Interviewer: What is the target, and where does the binder sit?

Designer: It is a dinitrogenase iron-molybdenum cofactor biosynthesis domain-containing protein from unclassified Candidatus Aminicenantes, possibly just one domain of it. The binder, a nanobody, sits along a strand of mixed acidic and hydrophobic residues. All structures and outcomes here are computed predictions, with no experiment to confirm them.

Interviewer: The target sequence is: MRICFPTETAEGLRATLYGHFGSAPFFTLADTDTDLVEVRDNRGRVHAHGACHPVGALDGLGVQAVVCGGMGLRALERLEEAGIEVYRSAATTVEEALREIQDKKAERLTAEGACAQHKACR

The starting nanobody is: QVQLVESGGGLVQPRGSLRLSCAASGFTSSDAGMSWYRQAPGKEREMVSTIFESYTMRNYSDSVKGRFTISRDNAKNTVYLHMNSLKPEDTAVYYCNAVLLRDWPWGQGTQVTVSS

Predicted structure:
Amino acid sequence: MRICFPTETAEGLRATLYGHFGSAPFFTLADTDTDLVEVRDNRGRVHAHGACHPVGALDGLGVQAVVCGGMGLRALERLEEAGIEVYRSAATTVEEALREIQDKKAERLTAEGACAQHKACR
Amino acid sequence: QVQLVESGGGLVQPRGSLRLSCAASGFTSSDAGMSWYRQAPGKEREMVSTIFESYTMRNYSDSVKGRFTISRDNAKNTVYLHMNSLKPEDTAVYYCNAVLLRDWPWGQGTQVTVSS
Repeated sequence: MRICFPTETAEGLRATLYGHFGSAPFFTLADTDTDLVEVRDNRGRVHAHGACHPVGALDGLGVQAVVCGGMGLRALERLEEAGIEVYRSAATTVEEALREIQDKKAERLTAEGACAQHKACR
Repeated sequence: QVQLVESGGGLVQPRGSLRLSCAASGFTSSDAGMSWYRQAPGKEREMVSTIFESYTMRNYSDSVKGRFTISRDNAKNTVYLHMNSLKPEDTAVYYCNAVLLRDWPWGQGTQVTVSS
């Protein structure tokens, strides 16, 4: 399973989770089938029209799940339409959040949770 | 089988240059971050540099910053460490590894010796 984590840095598993999916400077990608970790730079995609298009940043990456602290409702809807599962985590690092997923302790992000974060991305 | 093979080491004079190669097989190296480490005699292995797919110039240690450059050739499934302005303190066995969820065994590495 290929899992995307919005992160503040490009430090791989030790990277700090970024609090909001749409404006994350990096996406850290962990593949639990191959054990491989990769990082994608998102800093150039957050500025058009005063709006964010964070789902497009995942195009072609084969992502099956996103784990984040928060996300706007529109982004949640787009990810779910693309068949991508979205989980909420309060973990500090990618490694901790990944363990929550593997231990089946992570909660699906609901529309109620997404509305609380809506202000950062239209 | 996943395999990483280091090569390109050798004996060089101070201020010389070398290019190390890390050839990957059994996986696509652009699907992972790739790192170079080194271990000098009597010292712990230390990270030298790491490269990710969309971020080509990353995480150089202070001791090599400005002298070493990491790069990759995805068509050859190979990562390089370009070493310039070499010093006797760069003498070490150099290893490459992928950024992984689990610990994988180190390869044999490639010896770099900078004469004093």

How do they meet?

Designer: Numbering runs sequentially along each chain, without an antibody scheme. Binder Gly33 in CDR1 and Val99 in CDR3 form backbone hydrogen bonds with target Val37, and binder Leu101 does likewise with target Asp35. CDR2 lies against target Glu38 through Asp41. Each step starts from the working design, the best so far.

Interviewer: What comes of changing leucine 100 to lysine and leucine 101 to asparagine?

Designer: The modelled interface deteriorates, and no reliable pose emerges. In the starting CDR3, Leu100 rests on target Asp35 and Leu36, while Leu101 reaches a patch including target Leu13, Val37 and Leu98. Polar replacements probably suit those hydrophobic neighbours poorly, though their separate effects are unknown.

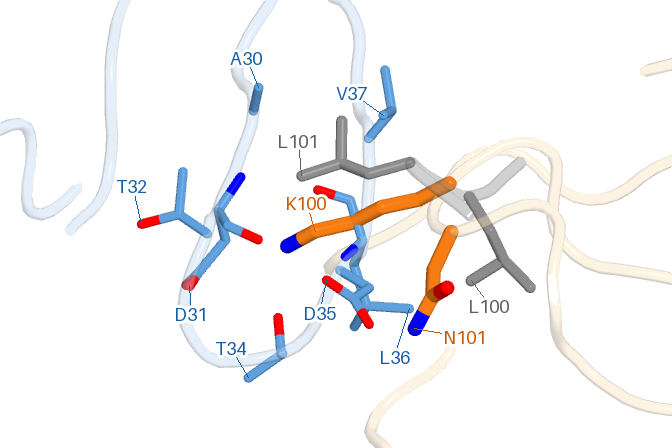
Leucine 100 to lysine and leucine 101 to asparagine, overlaid on the earlier pose, with old side chains gray, new ones orange, and target residues including Asp35, Leu36 and Val37 blue. Here and below, any dashes link polar atoms that lie close in one sampled model; the discussion ignores those that don't recur across predictions.

Interviewer: And valine 99 to methionine with leucine 101 to isoleucine?

Designer: The modelled interface improves, and both replacements enter the working design. Their backbone hydrogen bonds persist. Binder Met99 still touches target Val37 and now reaches Gly12. Binder Ile101 trades target Leu13 and Val37 for Ala30, keeping Thr32, Asp35 and Leu98. Methionine's reach or isoleucine's branching may fit better, but the step cannot separate them.

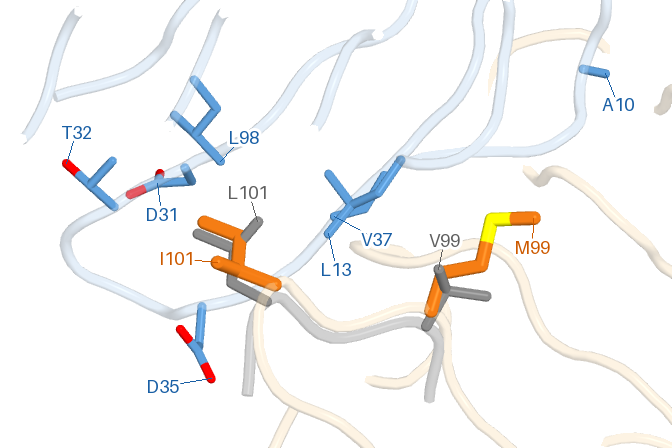
Valine 99 to methionine and leucine 101 to isoleucine, near target Leu13, Val37 and Leu98.

Interviewer: In CDR2, what about phenylalanine 52 to leucine and methionine 57 to phenylalanine?

Designer: Together they make the modelled interface deteriorate. Binder position 52 keeps target Val39 but loses Ala10, which position 57 picks up alongside Phe26 and Asp41. Elsewhere, binder Gly33 loses its backbone bond to target Val37, and binder Glu53 approaches the like-charged target Glu38. Those shifts may outweigh the new packing.

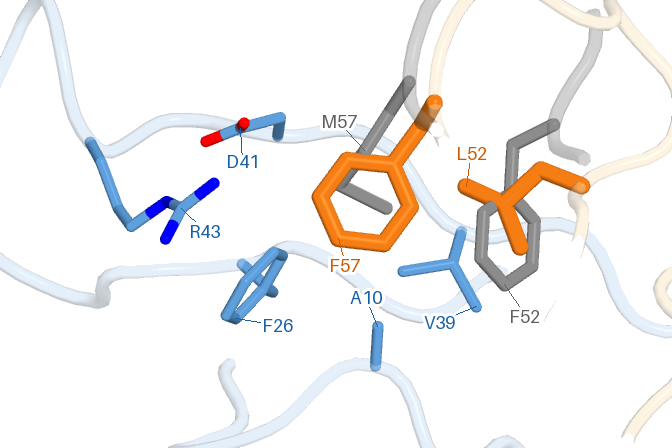
Phenylalanine 52 to leucine and methionine 57 to phenylalanine, near target Ala10, Phe26 and Val39.

Interviewer: Serine 54 to lysine, with arginine 102 to aspartate?

Designer: The modelled interface deteriorates sharply, leaving the pose uncertain. In the working design, Ser54 hydrogen-bonds to target Glu38, and Arg102 forms a salt bridge with target Asp35. Aspartate would turn that attraction into repulsion, although the bulkier lysine could also contribute.

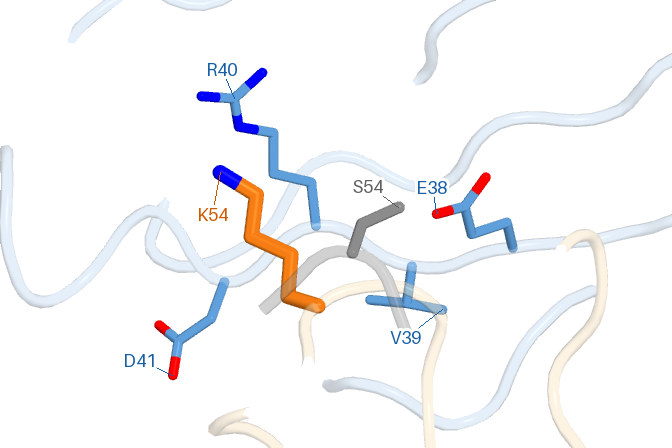
Serine 54 to lysine, overlaid on the earlier pose beside target Glu38 and Arg40.

Interviewer: How do phenylalanine 27 to tyrosine and tyrosine 55 to methionine fare?

Designer: There is a large deterioration in the modelled interface. Binder Phe27 in CDR1 normally leans on target Leu36, and binder Tyr55 on target Arg40 and Asp41. Adding a hydroxyl beside leucine or removing a flat ring could hurt, but there is no dependable pose to inspect.

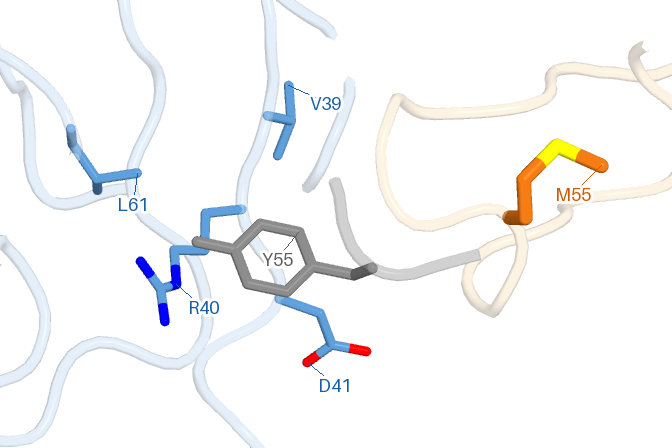
Tyrosine 55 to methionine, overlaid on the earlier pose beside target Arg40 and Asp41.

Interviewer: What about serine 54 to histidine and methionine 99 to leucine?

Designer: The modelled interface deteriorates. Binder His54 touches target Glu38 without serine's hydrogen bond. Binder Leu99 keeps its contacts with target Val37 but no longer reaches Gly12. Either loss could account for the result.

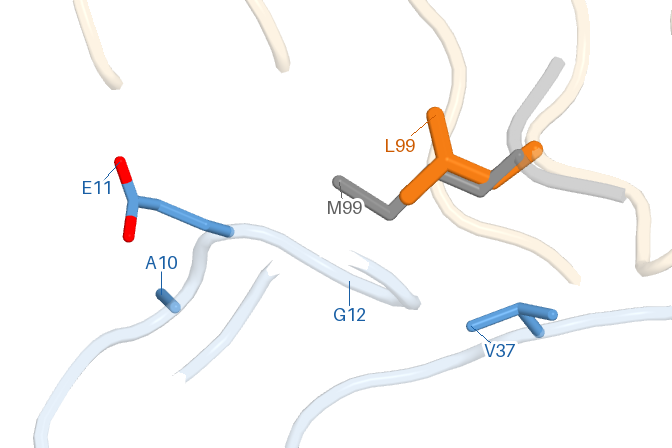
Methionine 99 to leucine, near target Gly12 and Val37.

Interviewer: Tyrosine 55 to tryptophan, together with leucine 100 to phenylalanine?

Designer: With this pair the modelled interface deteriorates greatly, and the binder cannot be placed reliably. Both side chains grow, so crowding is plausible, either where Tyr55 meets target Arg40 and Asp41 or where Leu100 meets target Asp35 and Leu36.

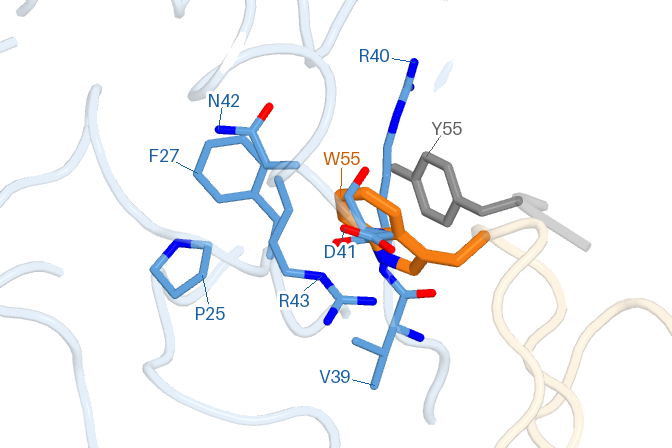
Tyrosine 55 to tryptophan, overlaid on the earlier pose near target Arg40 and Asp41.

Interviewer: What does alanine 32 to tyrosine do?

Designer: It makes the modelled interface deteriorate severely, with no trustworthy pose. Binder Ala32 sits against target Leu36, right beside the backbone bond made by binder Gly33. A large ring there probably holds the two backbones apart.

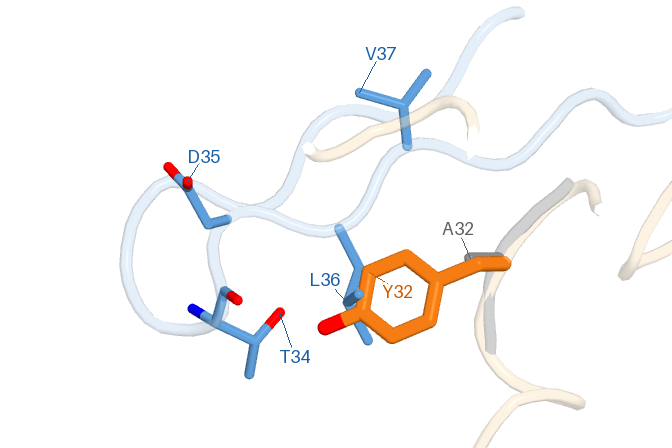
Alanine 32 to tyrosine, overlaid on the earlier pose beside target Leu36 and Val37.

Interviewer: And phenylalanine 52 to leucine with tyrosine 55 to serine?

Designer: The modelled interface deteriorates. Binder Leu52 loses target Ala10, and Ser55 finds no lasting partner in place of target Arg40 and Asp41. The nanobody framework gains contacts with target Glu11 and Arg14, while binder Ala32 and Gly33 lose theirs with target Leu36 and Val37, suggesting that the binder shifts.

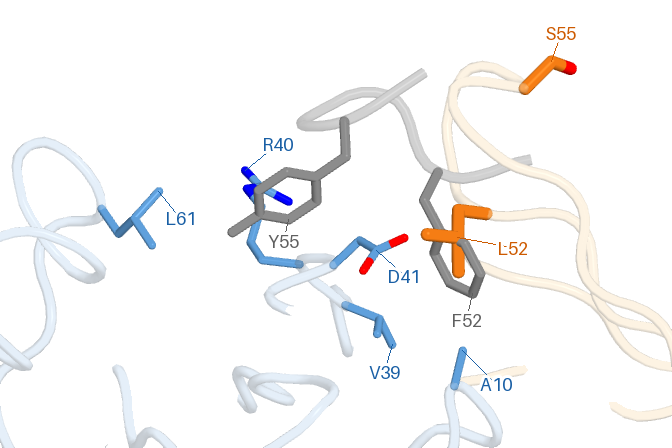
Phenylalanine 52 to leucine and tyrosine 55 to serine, near target Ala10, Val39 and Arg40.

Interviewer: How about alanine 32 to glutamate?

Designer: The modelled interface deteriorates steeply, and the pose is unresolved. Glutamate would put bulk and charge where alanine's methyl meets target Leu36. Since neutral tyrosine also fares badly, limited room is the simplest shared explanation.

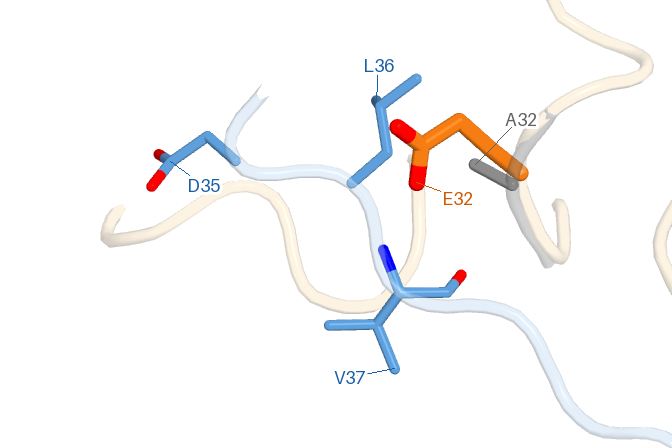
Alanine 32 to glutamate, overlaid on the earlier pose beside target Asp35 and Leu36.

Interviewer: Isoleucine 101 to valine?

Designer: The modelled interface deteriorates greatly, with no assured placement. Binder Ile101 nestles among target Ala30, Thr32, Asp35 and Leu98. Valine has the same branching but one carbon fewer, so it may underfill a space that leucine and isoleucine both occupy.

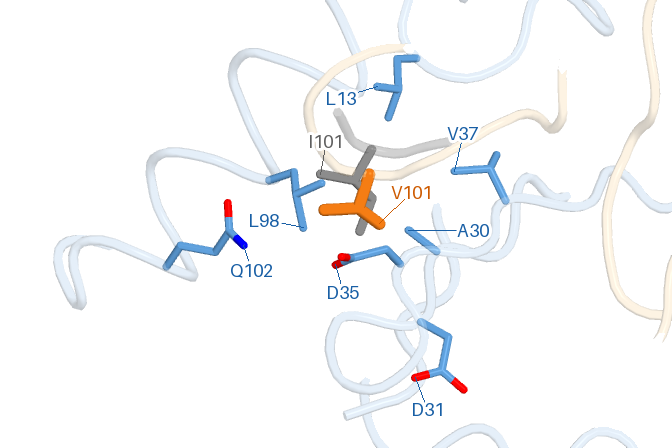
Isoleucine 101 to valine, near target Ala30, Asp35 and Leu98.

Interviewer: What follows from methionine 99 to lysine?

Designer: A sharp deterioration of the modelled interface, and a doubtful pose. Lysine has methionine's reach, but its charged tip is probably costly to shield from water against target Gly12 and Val37. Length alone seems insufficient.

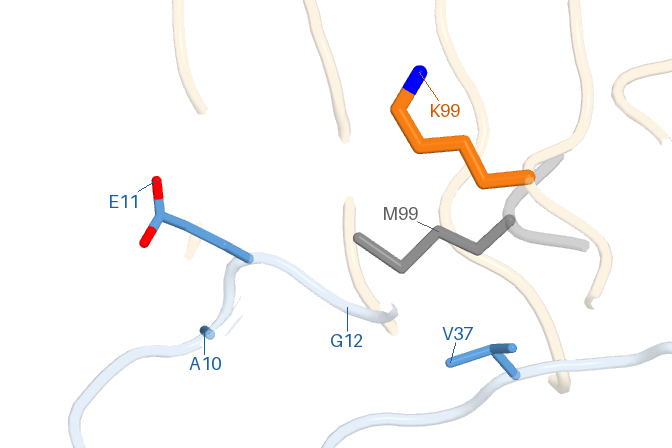
Methionine 99 to lysine, near target Glu11, Gly12 and Val37.

Interviewer: And from leucine 100 to glycine?

Designer: The modelled interface deteriorates heavily, and no convincing pose appears. Glycine removes the side chain lying on target Asp35 and Leu36. It may also loosen the binder between positions 99 and 101, which both bond to the target's backbone.

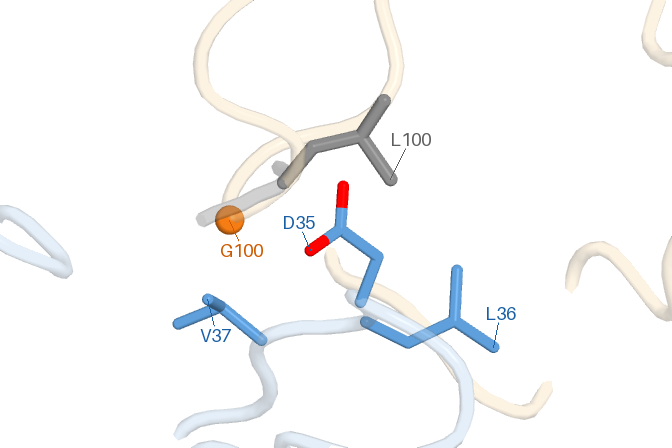
Leucine 100 to glycine, overlaid on the earlier pose beside target Asp35 and Leu36.

Interviewer: In CDR1, what about aspartate 31 to phenylalanine?

Designer: Here the modelled interface deteriorates. Like the aspartate, the ring only grazes target Leu36, Val37 and Glu38. Meanwhile binder Ala32 loses target Leu36 and binder Met99 loses target Gly12, so the cost may be indirect.

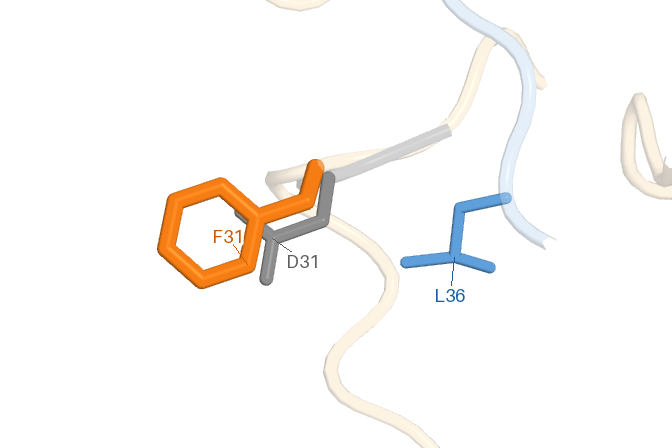
Binder aspartate 31 to phenylalanine, near target Leu36.

Interviewer: And aspartate 31 to tryptophan?

Designer: The modelled interface deteriorates with this replacement too. Tryptophan reaches target Arg2, whereas aspartate hardly engages the target. The contacts do not explain the decline.

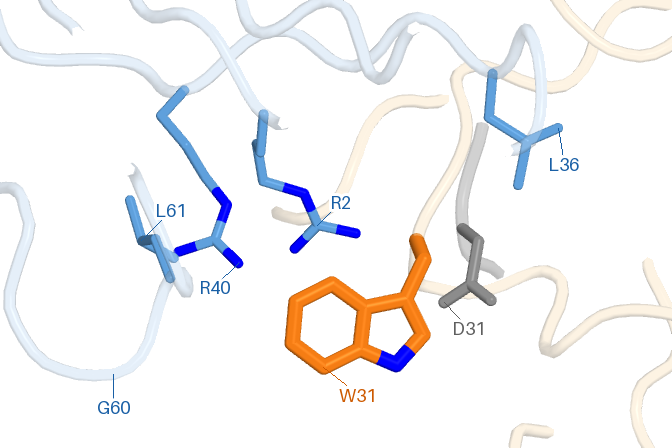
Binder aspartate 31 to tryptophan, near target Arg2 and Leu36.

Interviewer: Tyrosine 55 to lysine, with isoleucine 101 to phenylalanine?

Designer: This step makes the modelled interface deteriorate severely, leaving no credible pose. Lysine could be repelled by target Arg40, where tyrosine rests, and phenylalanine could overfill isoleucine's space by target Ala30 and Leu98. Neither effect is isolated.

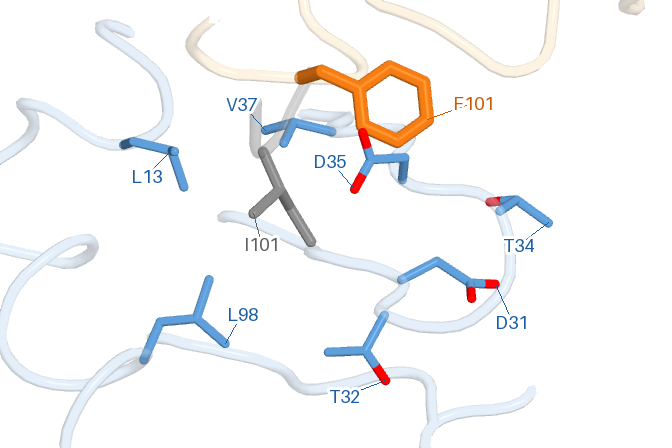
Isoleucine 101 to phenylalanine, overlaid on the earlier pose near target Leu13, Thr32 and Leu98.

Interviewer: What does leucine 100 to threonine do?

Designer: The modelled interface improves greatly, and Thr100 joins the working design. It keeps target Asp35 and gives up Leu36. Binder Trp104 now covers that leucine and hydrogen-bonds to target Asp35, which also gains a bond from the backbone of binder Arg102. Threonine is compact and favors extended backbones, so it may make room while steadying the loop, a combination that glycine, lysine and phenylalanine lack.

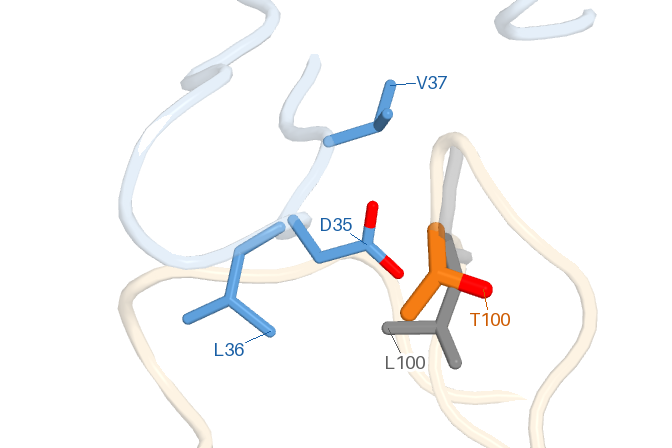
Leucine 100 to threonine, beside target Asp35, Leu36 and Val37.

Interviewer: How does phenylalanine 52 to leucine fare alone?

Designer: The modelled interface is essentially unchanged, and the working design keeps Phe52. Leucine retains target Val39 but loses Ala10 and Glu38, while binder Met99 slips off target Gly12. Those contacts seem dispensable here. The earlier declines involving Leu52 may therefore reflect its partner replacements or the absence of Thr100.

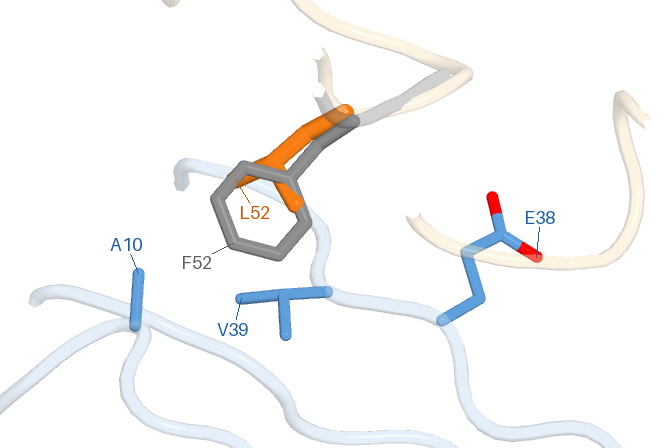
Phenylalanine 52 to leucine, near target Ala10, Glu38 and Val39.

Interviewer: Which design is best overall?

Designer: The one carrying valine 99 to methionine, leucine 100 to threonine and leucine 101 to isoleucine. Its modelled interface is confidently predicted and greatly improved over the start.

Its sequence is: QVQLVESGGGLVQPRGSLRLSCAASGFTSSDAGMSWYRQAPGKEREMVSTIFESYTMRNYSDSVKGRFTISRDNAKNTVYLHMNSLKPEDTAVYYCNAMTIRDWPWGQGTQVTVSS

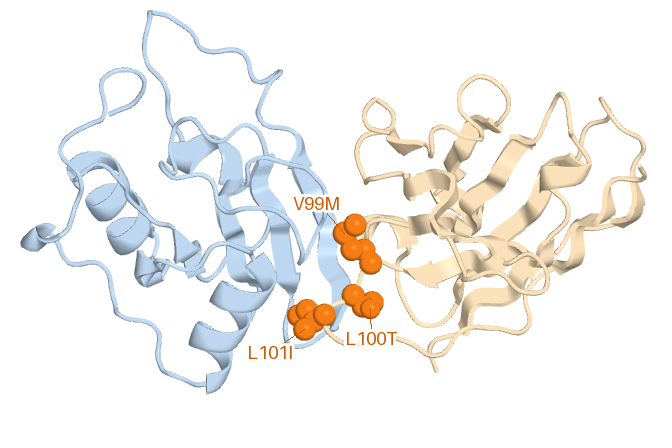
The whole final complex, with the target pale blue, the binder pale orange and the replaced side chains as orange spheres.

Interviewer: So what does this target want from a binder?

Designer: The predictions favor backbone pairing with its strand, from binder Gly33 and Met99 to target Val37 and from binder Ile101 to target Asp35. In CDR3 they favor a long, uncharged side chain at 99, compact threonine at 100 and an isoleucine-sized hydrophobic one at 101, with Arg102 and Trp104 bonding to target Asp35. Binder Phe27, a small Ala32 and Trp104 surround target Leu36. Hydrophobic residues at binder 52 and 57 cover target Val39, with either phenylalanine or leucine serving at 52.

Single replacements argue against large aromatics at binder 31, bulk at 32, lysine at 99, glycine at 100 and valine at 101. Less certainly, because the evidence comes from pairs, the predictions also disfavor replacing Tyr55 or putting an acid at 102.